Q: The target is the bacterial regulatory protein TetR.

Target sequence: MRLKDENKRSAIYRAAMEVITEDGLAAASMSKIASRAGVSASTIYVYFENKEDMLNKLYLMMKEESGAVVFKGIGERHSVKEALGIFMKNLFHFMIKNPVHFSFHEQFFRSPGISAKAREEGNQCYAPLFELYERAKSEKAVKDYPIPLMAAFVFAPIMDLVHAHRNRELKVDDRLLGRVIEMTWAAIRS

Starting minibinder sequence: MTEAESRAEIRRLDERLVALLEKRFAGESTPADEAEMPEVFFRLAVLYRDLGDDESVEIKIELMKSFLPPEDYRAALARLRAA

Backbone model:
């Protein structure tokens, strides 16, 4: 579409993500989203057919935007351990720099309103991570765990660190982040 | 109709349209609400076109496509072109 339309879409999606993380999906107001985005109230309905549609589109935006960043700096020469560590560092920094994305993830990642189709499309945004898991298993570098268990040891520690750091419960510097990454590796390695 | 009168009618109809869309978005539309929607879209599109606001006309046409059954959308679009 035209560049002007893409800027308007981006503003509407960002406003929607802010409002639903502030108010919750059920209480979210289309008028508040429109005001936040600087568009008329009826314009919002061009972009979202219903609240479930909105939730799924915002989920995909989160996965697309994070997926565009969290694999930066990973190359073919990196070992499985090195690549995973870079991913975990990138994920931590992305979520620190993007508090609305973090809040959206924490509130809605497990929501039954996220369709199987949206989850599959989101997984495609993270294809390099699934490829890394397969490589890790092929090299026998990690225990033969199901993908959901591997993901839990990679994502949950990082999300918990982001929460603790943002709430000033724990100051997370590069040394502590590196220690947590080593803990994950110790848990999953062969 | 004067420009001021047209803009007042637009405000009234836009408020009505938003109310109808909010009910539809919540899954609470009645058959009467569904029946009202094509006329509200048509009147708004004509008023905006008469004011030269092509962007707003385009938005109303896009909403018609999204929220009306295909038969009603085609009828509303044909009516708009004939008006």
């Amino acid at each position: 579409m035209r560049l002007k339309d893409e800027n308007k879409r981006s503003a509407i999606y960002r406003a929607a993500m802010e409002v639903i993380t502030e108010d919750g999906l059920a209480a979210a107001s289309m008028s508040k989203i429109a005001s936040r985005a600087g568009v008329s109230a009826s314009t919002i309905y061009v972009y979202f057919e219903n609240k479930e549609d909105m939730l799924n589109k915002l989920y995909l935006m989160m996965k697309e935007e994070s997926g565009a960043v969290v694999f930066k700096g990973i190359g073919e020469r990196h070992s499985v351990k090195e690549a995973l560590g870079i991913f975990m560092k990138n994920l931590f920094h992305f979520m620190i720099k993007n508090p609305v994305h973090f809040s959206f993830h924490e509130q809605f990642f497990r929501s039954p309103g996220i369709s199987a189709k949206a989850r599959e499309e989101g997984n495609q945004c993270y294809a390099p991570l699934f490829e890394l898991y397969e490589r890790a298993k092929s090299e026998k570098a990690v225990k033969d765990y199901p993908i959901p268990l591997m993901a839990a040891f990679v994502f949950a520690p990082i999300m918990d660190l982001v929460h603790a750091h943002r709430n000033r419960e724990l100051k997370v510097d590069d040394r502590l982040l590196g220690r947590v990454i080593e803990m994950t590796w110790a848990a999953i390695r062969s | 109709m004067t420009e001021a009168e047209s803009r007042a009618e637009i405000r009234r109809l836009d408020e009505r349209l938003v109310a109808l869309l909010e009910k539809r978005f919540a899954g609470e539309s009645t058959p009467a609400d569904e029946a009202e929607m094509p006329e509200v879209f048509f009147r708004l599109a004509v008023l905006y076109r008469d004011l030269g606001d092509d962007e707003s006309v385009e938005i109303k046409i896009e909403l018609m496509k999204s929220f009306l059954p295909p038969e009603d959308y085609r009828a509303a679009l044909a009516r708009l072109r004939a008006a």

A: Every structure and binding outcome here is computed, and none is measured.

Q: The first trial is F to L at position 25, in the binder's first helix. F25 rests against target M30, Y45, E49, N50 and K51. Weaker or stronger?

A: Much stronger, by prediction, so this becomes the incumbent, the design on which further edits build. L25 touches only target Y45, but binder E22 gains a hydrogen bond to Y45, binder K60 gains one to target S40, and binder I59 meets target T43. Removing the bulky ring may let the rest of the binder settle closer.

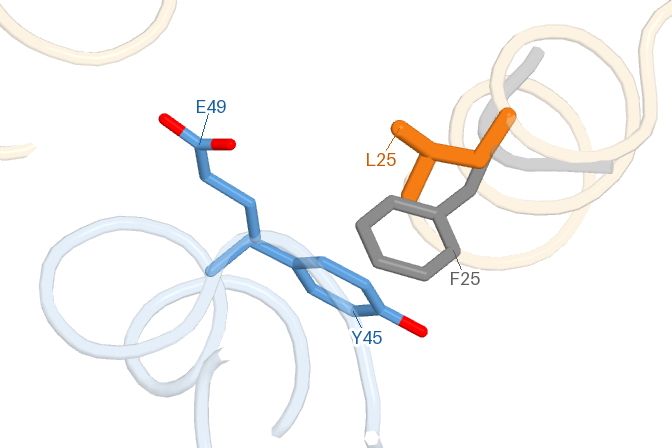
F to L at position 25 near target Y45 and E49, with the old binder overlaid on the new pose, the old side chain gray, the new orange and target residues blue. Throughout, dashed lines are the polar contacts of just the one model drawn; some don't hold up in repeat predictions, and the text doesn't count them.

Q: Binder D14 hydrogen-bonds to target S42 and the backbone of A41 and S42. Does D to F at position 14 help or hurt?

A: It is predicted to hurt badly, and the incumbent stays. No reliable bound arrangement emerges. Phenylalanine cannot make those hydrogen bonds and is probably too large for this polar spot.

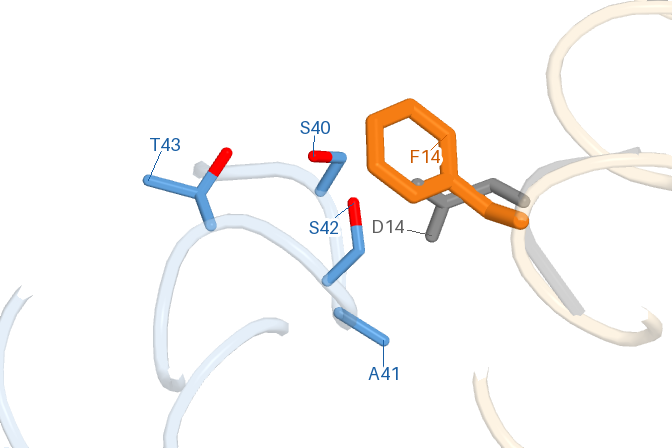
D to F at position 14, overlaid on the earlier pose, with target S40, A41, S42 and T43.

Q: Binder L25 leans on target Y45. How would you characterise L to N at position 25?

A: Predicted binding is impaired, so leucine stays. N25 hydrogen-bonds to the backbone of target E49, which binder F67 now also touches, but the contacts gained earlier by E22, I59 and K60 disappear. In this design, the trade seems unfavorable.

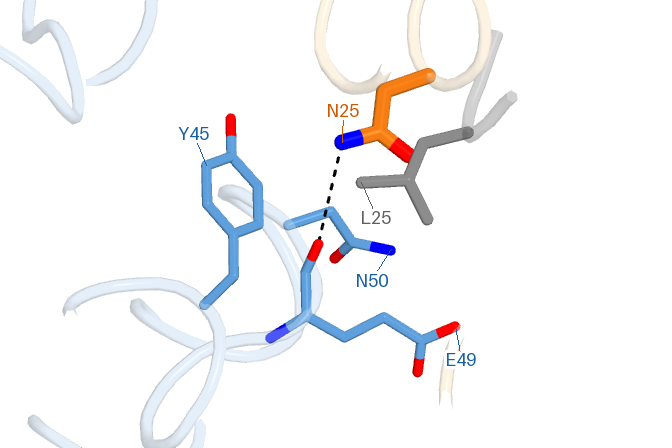
L to N at position 25, with target Y45, E49 and N50.

Q: Suppose I combine L to V at position 25, E to L at position 55 and E to D at position 58. L25 touches target Y45. In the binder's third helix, E55 forms salt bridges with target K4 and K8, near the like-charged D5, and E58 pairs with target R2. What happens?

A: Predicted binding falls sharply, and all three are dropped. V25 shifts to target N50, L55 only grazes D5 and K8, D58 has no lasting contact, and binder E22 loses its bond to Y45. The lost salt bridges are a plausible cause, though no edit is isolated.

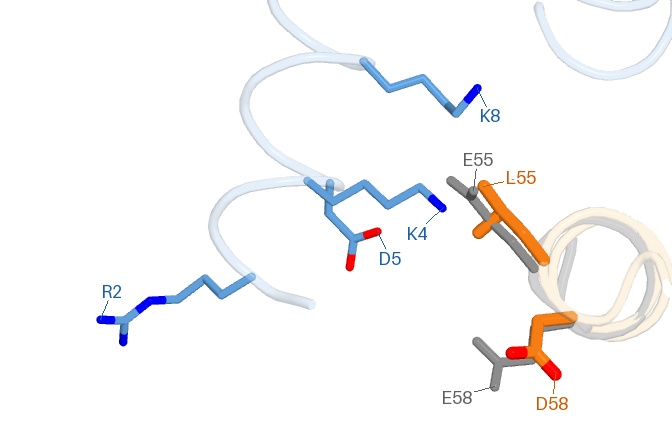
E to L at position 55 and E to D at position 58, with target R2, K4, D5 and K8.

Q: Next come K to R at position 60 and S to M at position 66. K60 hydrogen-bonds to target S40 and S42, while S66 has no stable partner. Will this bind worse?

A: No, it is predicted to bind better and becomes the incumbent. R60 keeps both partners and adds target T43, while binder M66 and E62 lie against target V46. Arginine offers more hydrogen-bond donors and methionine a longer nonpolar reach, so either or both could explain the gain.

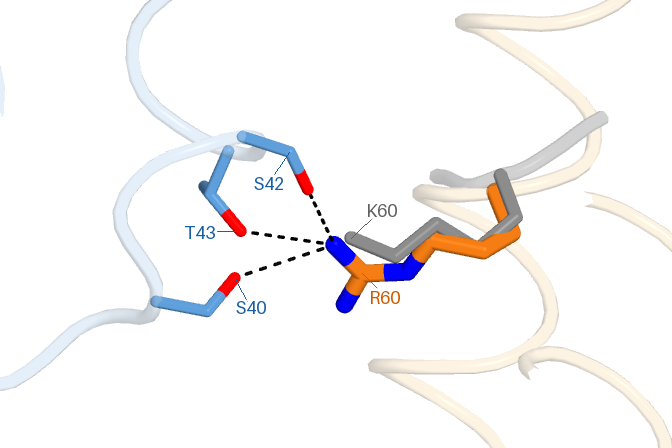
K to R at position 60, with target S40, S42 and T43.

Q: Take L to N at position 25 with D to L at position 72. L25 contacts target Y45, while D72, in the fourth helix, is off the interface. Weaker or stronger?

A: Neither, by prediction, so the incumbent stands. N25 just brushes target Y45, E49 and N50, and L72 finds no partner. Binder E22 loses its bond to Y45, E55 its salt bridge to K4, and E62 its contact with V46. The contacts don't explain why this costs so little.

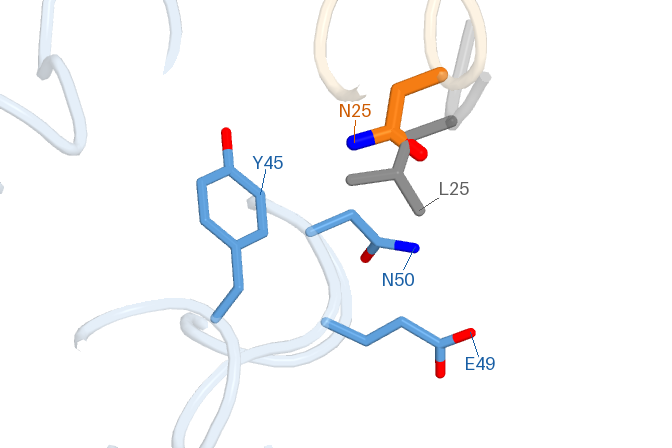
L to N at position 25 near target Y45, E49 and N50, with the old binder overlaid on the new pose.

Q: Does L to N at position 25 alone, replacing that same Y45 contact, help or hurt this incumbent?

A: Neither, in the predictions, and it is not kept. N25 skims the same residues, binder E22 and E62 lose their contacts, and binder F67 reaches target E49. This edit hurt earlier, so perhaps R60 and M66 make the binder less dependent on leucine here.

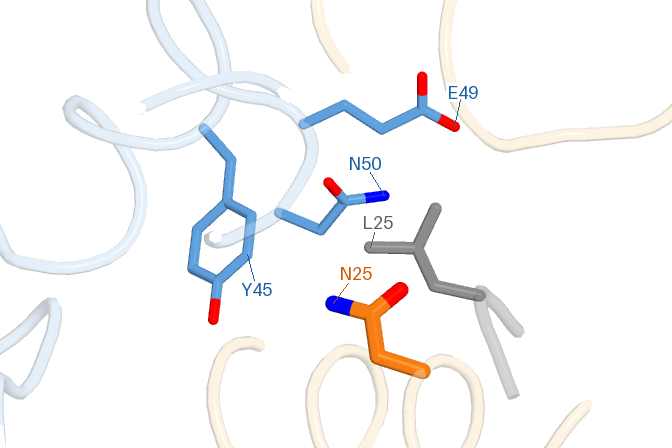
L to N at position 25, with target Y45, E49 and N50.

Q: Binder L63 nestles against target S42, Y45 and V46. How would you describe the outcome of L to Y at position 63?

A: Severely impaired predicted binding, so leucine stays. The variant has no dependable placement on the target. Tyrosine's larger, rigid ring probably does not fit where leucine does.

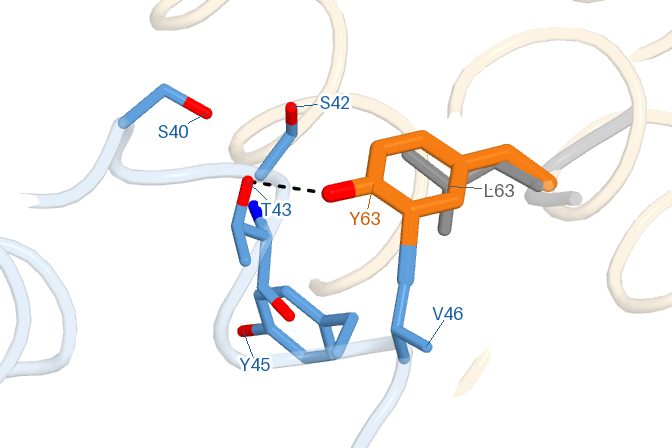
L to Y at position 63, with target S40, S42, T43, Y45 and V46.

Q: Suppose I introduce L to N at position 25, F to I at position 41 and I to A at position 59. L25 touches target Y45 and I59 target T43, while binder F41, in the second helix, has no regular contact. What happens?

A: Predicted binding increases, and all three enter the incumbent. N25 hydrogen-bonds to the backbone of target E49, which binder F67 also contacts. I41 stays off the interface, and A59 grazes target V46. Since N25 alone changed little, the gain likely needs at least one of the other edits.

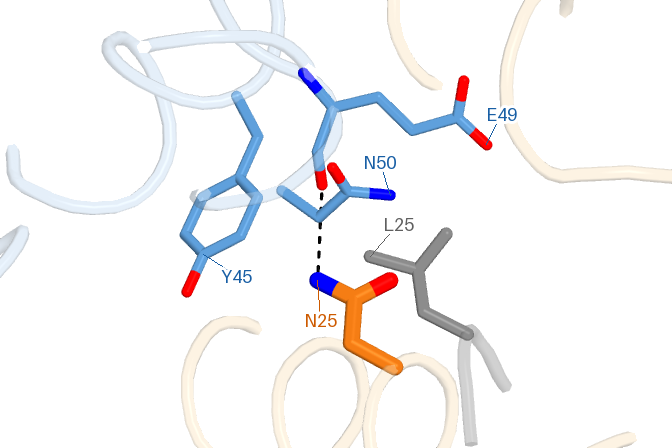
L to N at position 25, with target Y45, E49 and N50.

Q: Binder L63 still sits against target S42, Y45 and V46. Will L to F at position 63 bind worse?

A: Yes, far worse by prediction, and it is dropped. F63 touches the same residues, but binder R60 loses its hydrogen bond to target S40. With both aromatics faring badly, ring size or shape is a likelier problem than tyrosine's hydroxyl.

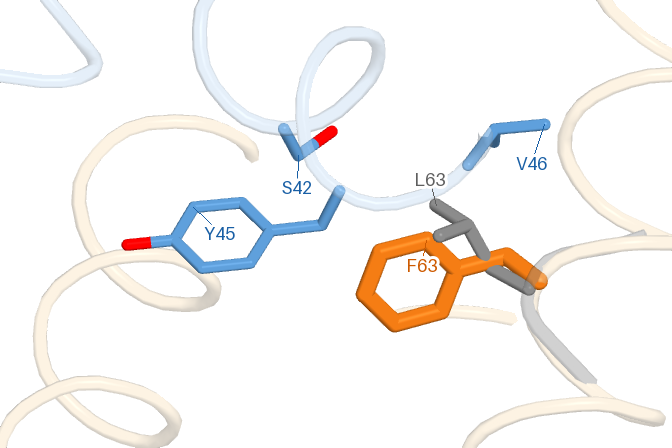
L to F at position 63, with target S42, Y45 and V46.

Q: Binder Y73, in the fourth helix, has no persistent target contact. Does Y to R at position 73 help or hurt?

A: Neither, as modelled, so the incumbent remains. R73 finds no partner either, which probably leaves its charge with little influence.

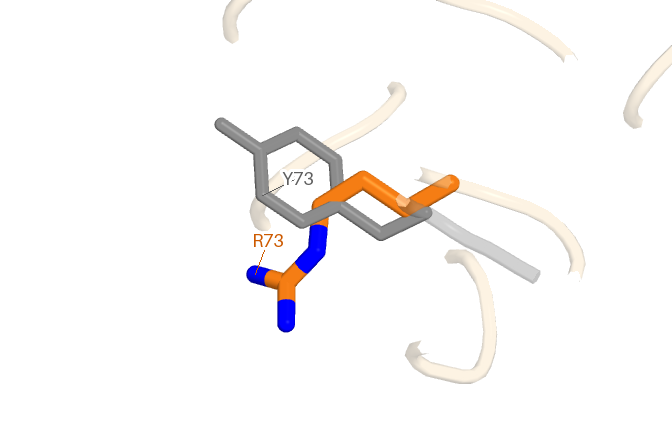
Y to R at position 73, with no target residue close enough to draw.

Q: How would you characterise A to E at position 19, Y to R at position 73 and L to Y at position 80 together? None of the original residues engages the target.

A: Predicted binding is essentially unchanged, and none is kept. The replacements also stay clear of the target, presumably why their different chemistry is tolerated.

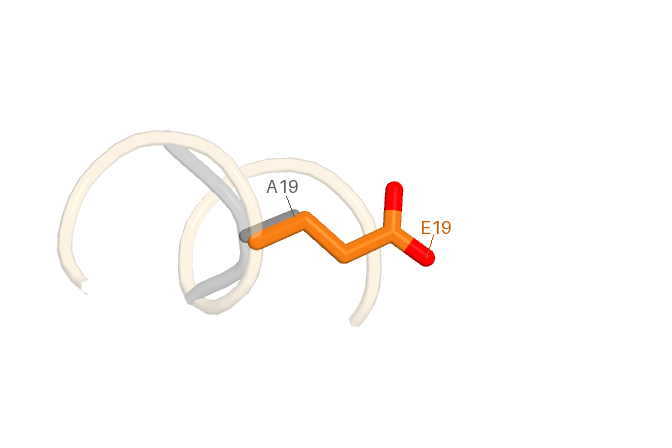
A to E at position 19, with no target residue near enough to show.

Q: What happens if I pair A to E at position 19 with P to A at position 38? Both lie outside the interface, in the first and second helices.

A: Predicted binding stays about level, and the incumbent holds. Neither new residue reaches the target. Alanine generally suits a helix better than proline, but no benefit shows here.

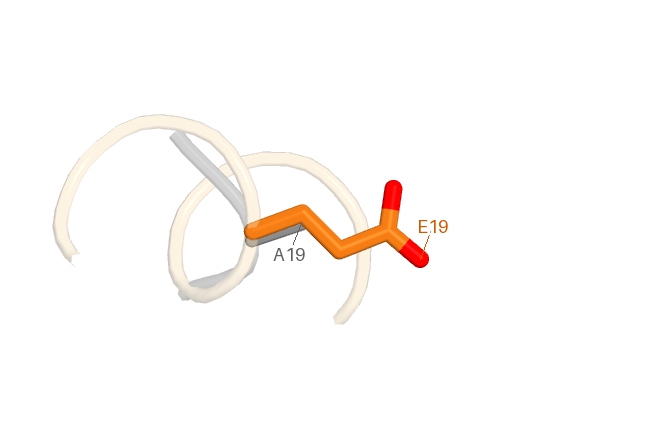
A to E at position 19, with no target residue in drawing range.

Q: Binder L80, in the fourth helix, has no target partner. Will L to Y at position 80 alone bind worse?

A: No, about equally by prediction, and it is not adopted. Y80 makes no lasting contact, so its ring apparently adds nothing to the interface.

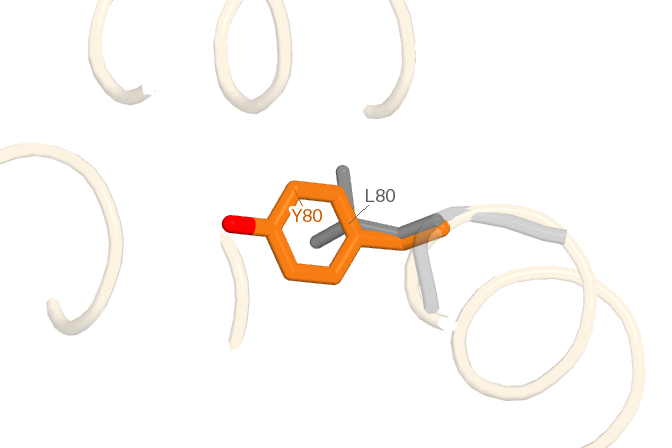
L to Y at position 80, with no target residue close enough to draw.

Q: Now take R to E at position 11, in the first helix, with L to Y at position 80. Neither original residue holds the target. Weaker or stronger?

A: Neither, as computed, so the incumbent stays. Both replacements remain off the interface. Binder E62 picks up target L3, while binder D14 loses its hydrogen bond to target S40. These shifts may be minor or may cancel.

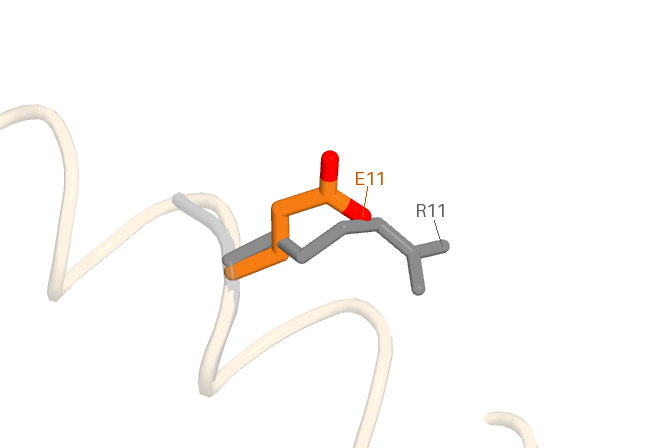
R to E at position 11, with no target residue near enough to show.

Q: Binder D72 has no regular target contact. Does D to L at position 72 alone help or hurt?

A: Neither is predicted, and it is left out. L72 doesn't engage the target either, so it probably has nothing there to pack against.

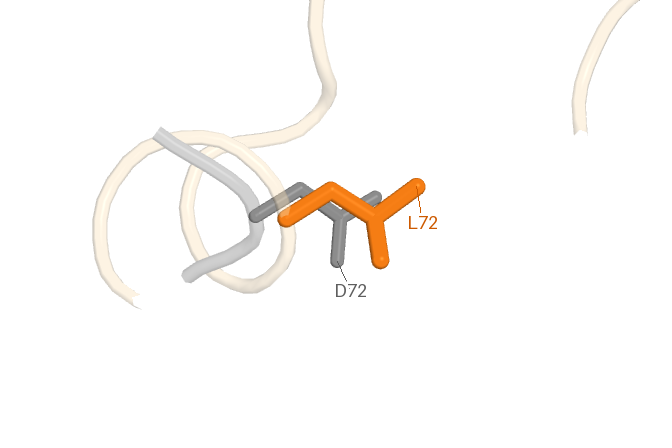
D to L at position 72, with no target residue in drawing range.

Q: Binder D14 rests on target S42 and hydrogen-bonds to S40, S42 and the backbone of A41 and S42. How would you characterise D to N at position 14?

A: Predicted binding is greatly impaired, so aspartate stays. N14 keeps only a hydrogen bond to S42. A carboxylate suits the exposed backbone NH groups at the start of a target helix, and a neutral amide of similar size apparently cannot substitute.

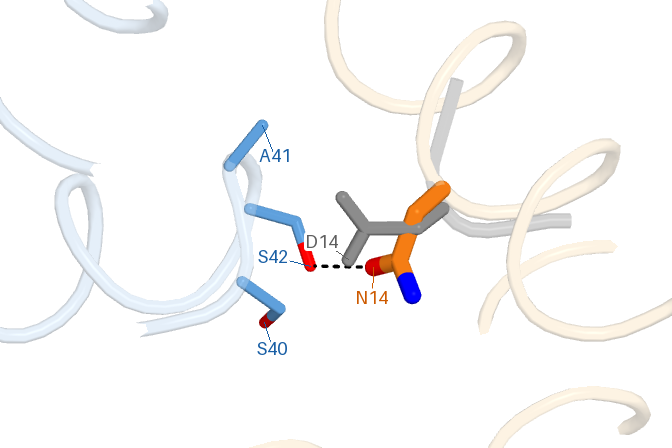
D to N at position 14, with target S40, A41 and S42.

Q: Which design is best overall?

A: The one from the ninth trial, predicted to bind far better than the start. It carries F to N at position 25, F to I at position 41, I to A at position 59, K to R at position 60 and S to M at position 66.

Final sequence: MTEAESRAEIRRLDERLVALLEKRNAGESTPADEAEMPEVIFRLAVLYRDLGDDESVEARIELMKMFLPPEDYRAALARLRAA

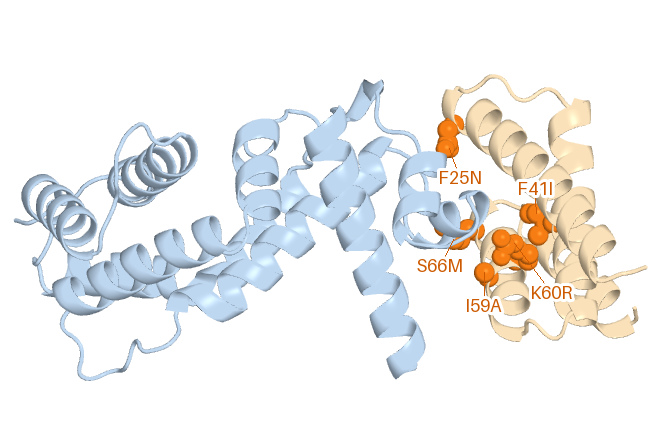
The final complex, with the target pale blue, the binder pale orange and side chains that differ from the start as orange spheres.

Q: What does this target want from a binder?

A: The predictions favor a polar grip on target S40 through T43, with aspartate at binder position 14 and a hydrogen-bond donor such as arginine at 60. They favor nonpolar cover for target Y45 and V46, centered on leucine at 63 and flanked by binder V18, L21, M66 and F67, though R60 and M66 earn their credit only jointly. Glutamates at 55 and 58 complement target R2, K4 and K8, and binder R24 pairs with target E49. Position 25 takes leucine or, depending on the other edits, asparagine.

They argue against aromatic rings at 14, 25 and 63, against neutralizing D14, and probably against giving up the salt bridges at 55 and 58. Edits confined to positions away from the interface make little predicted difference.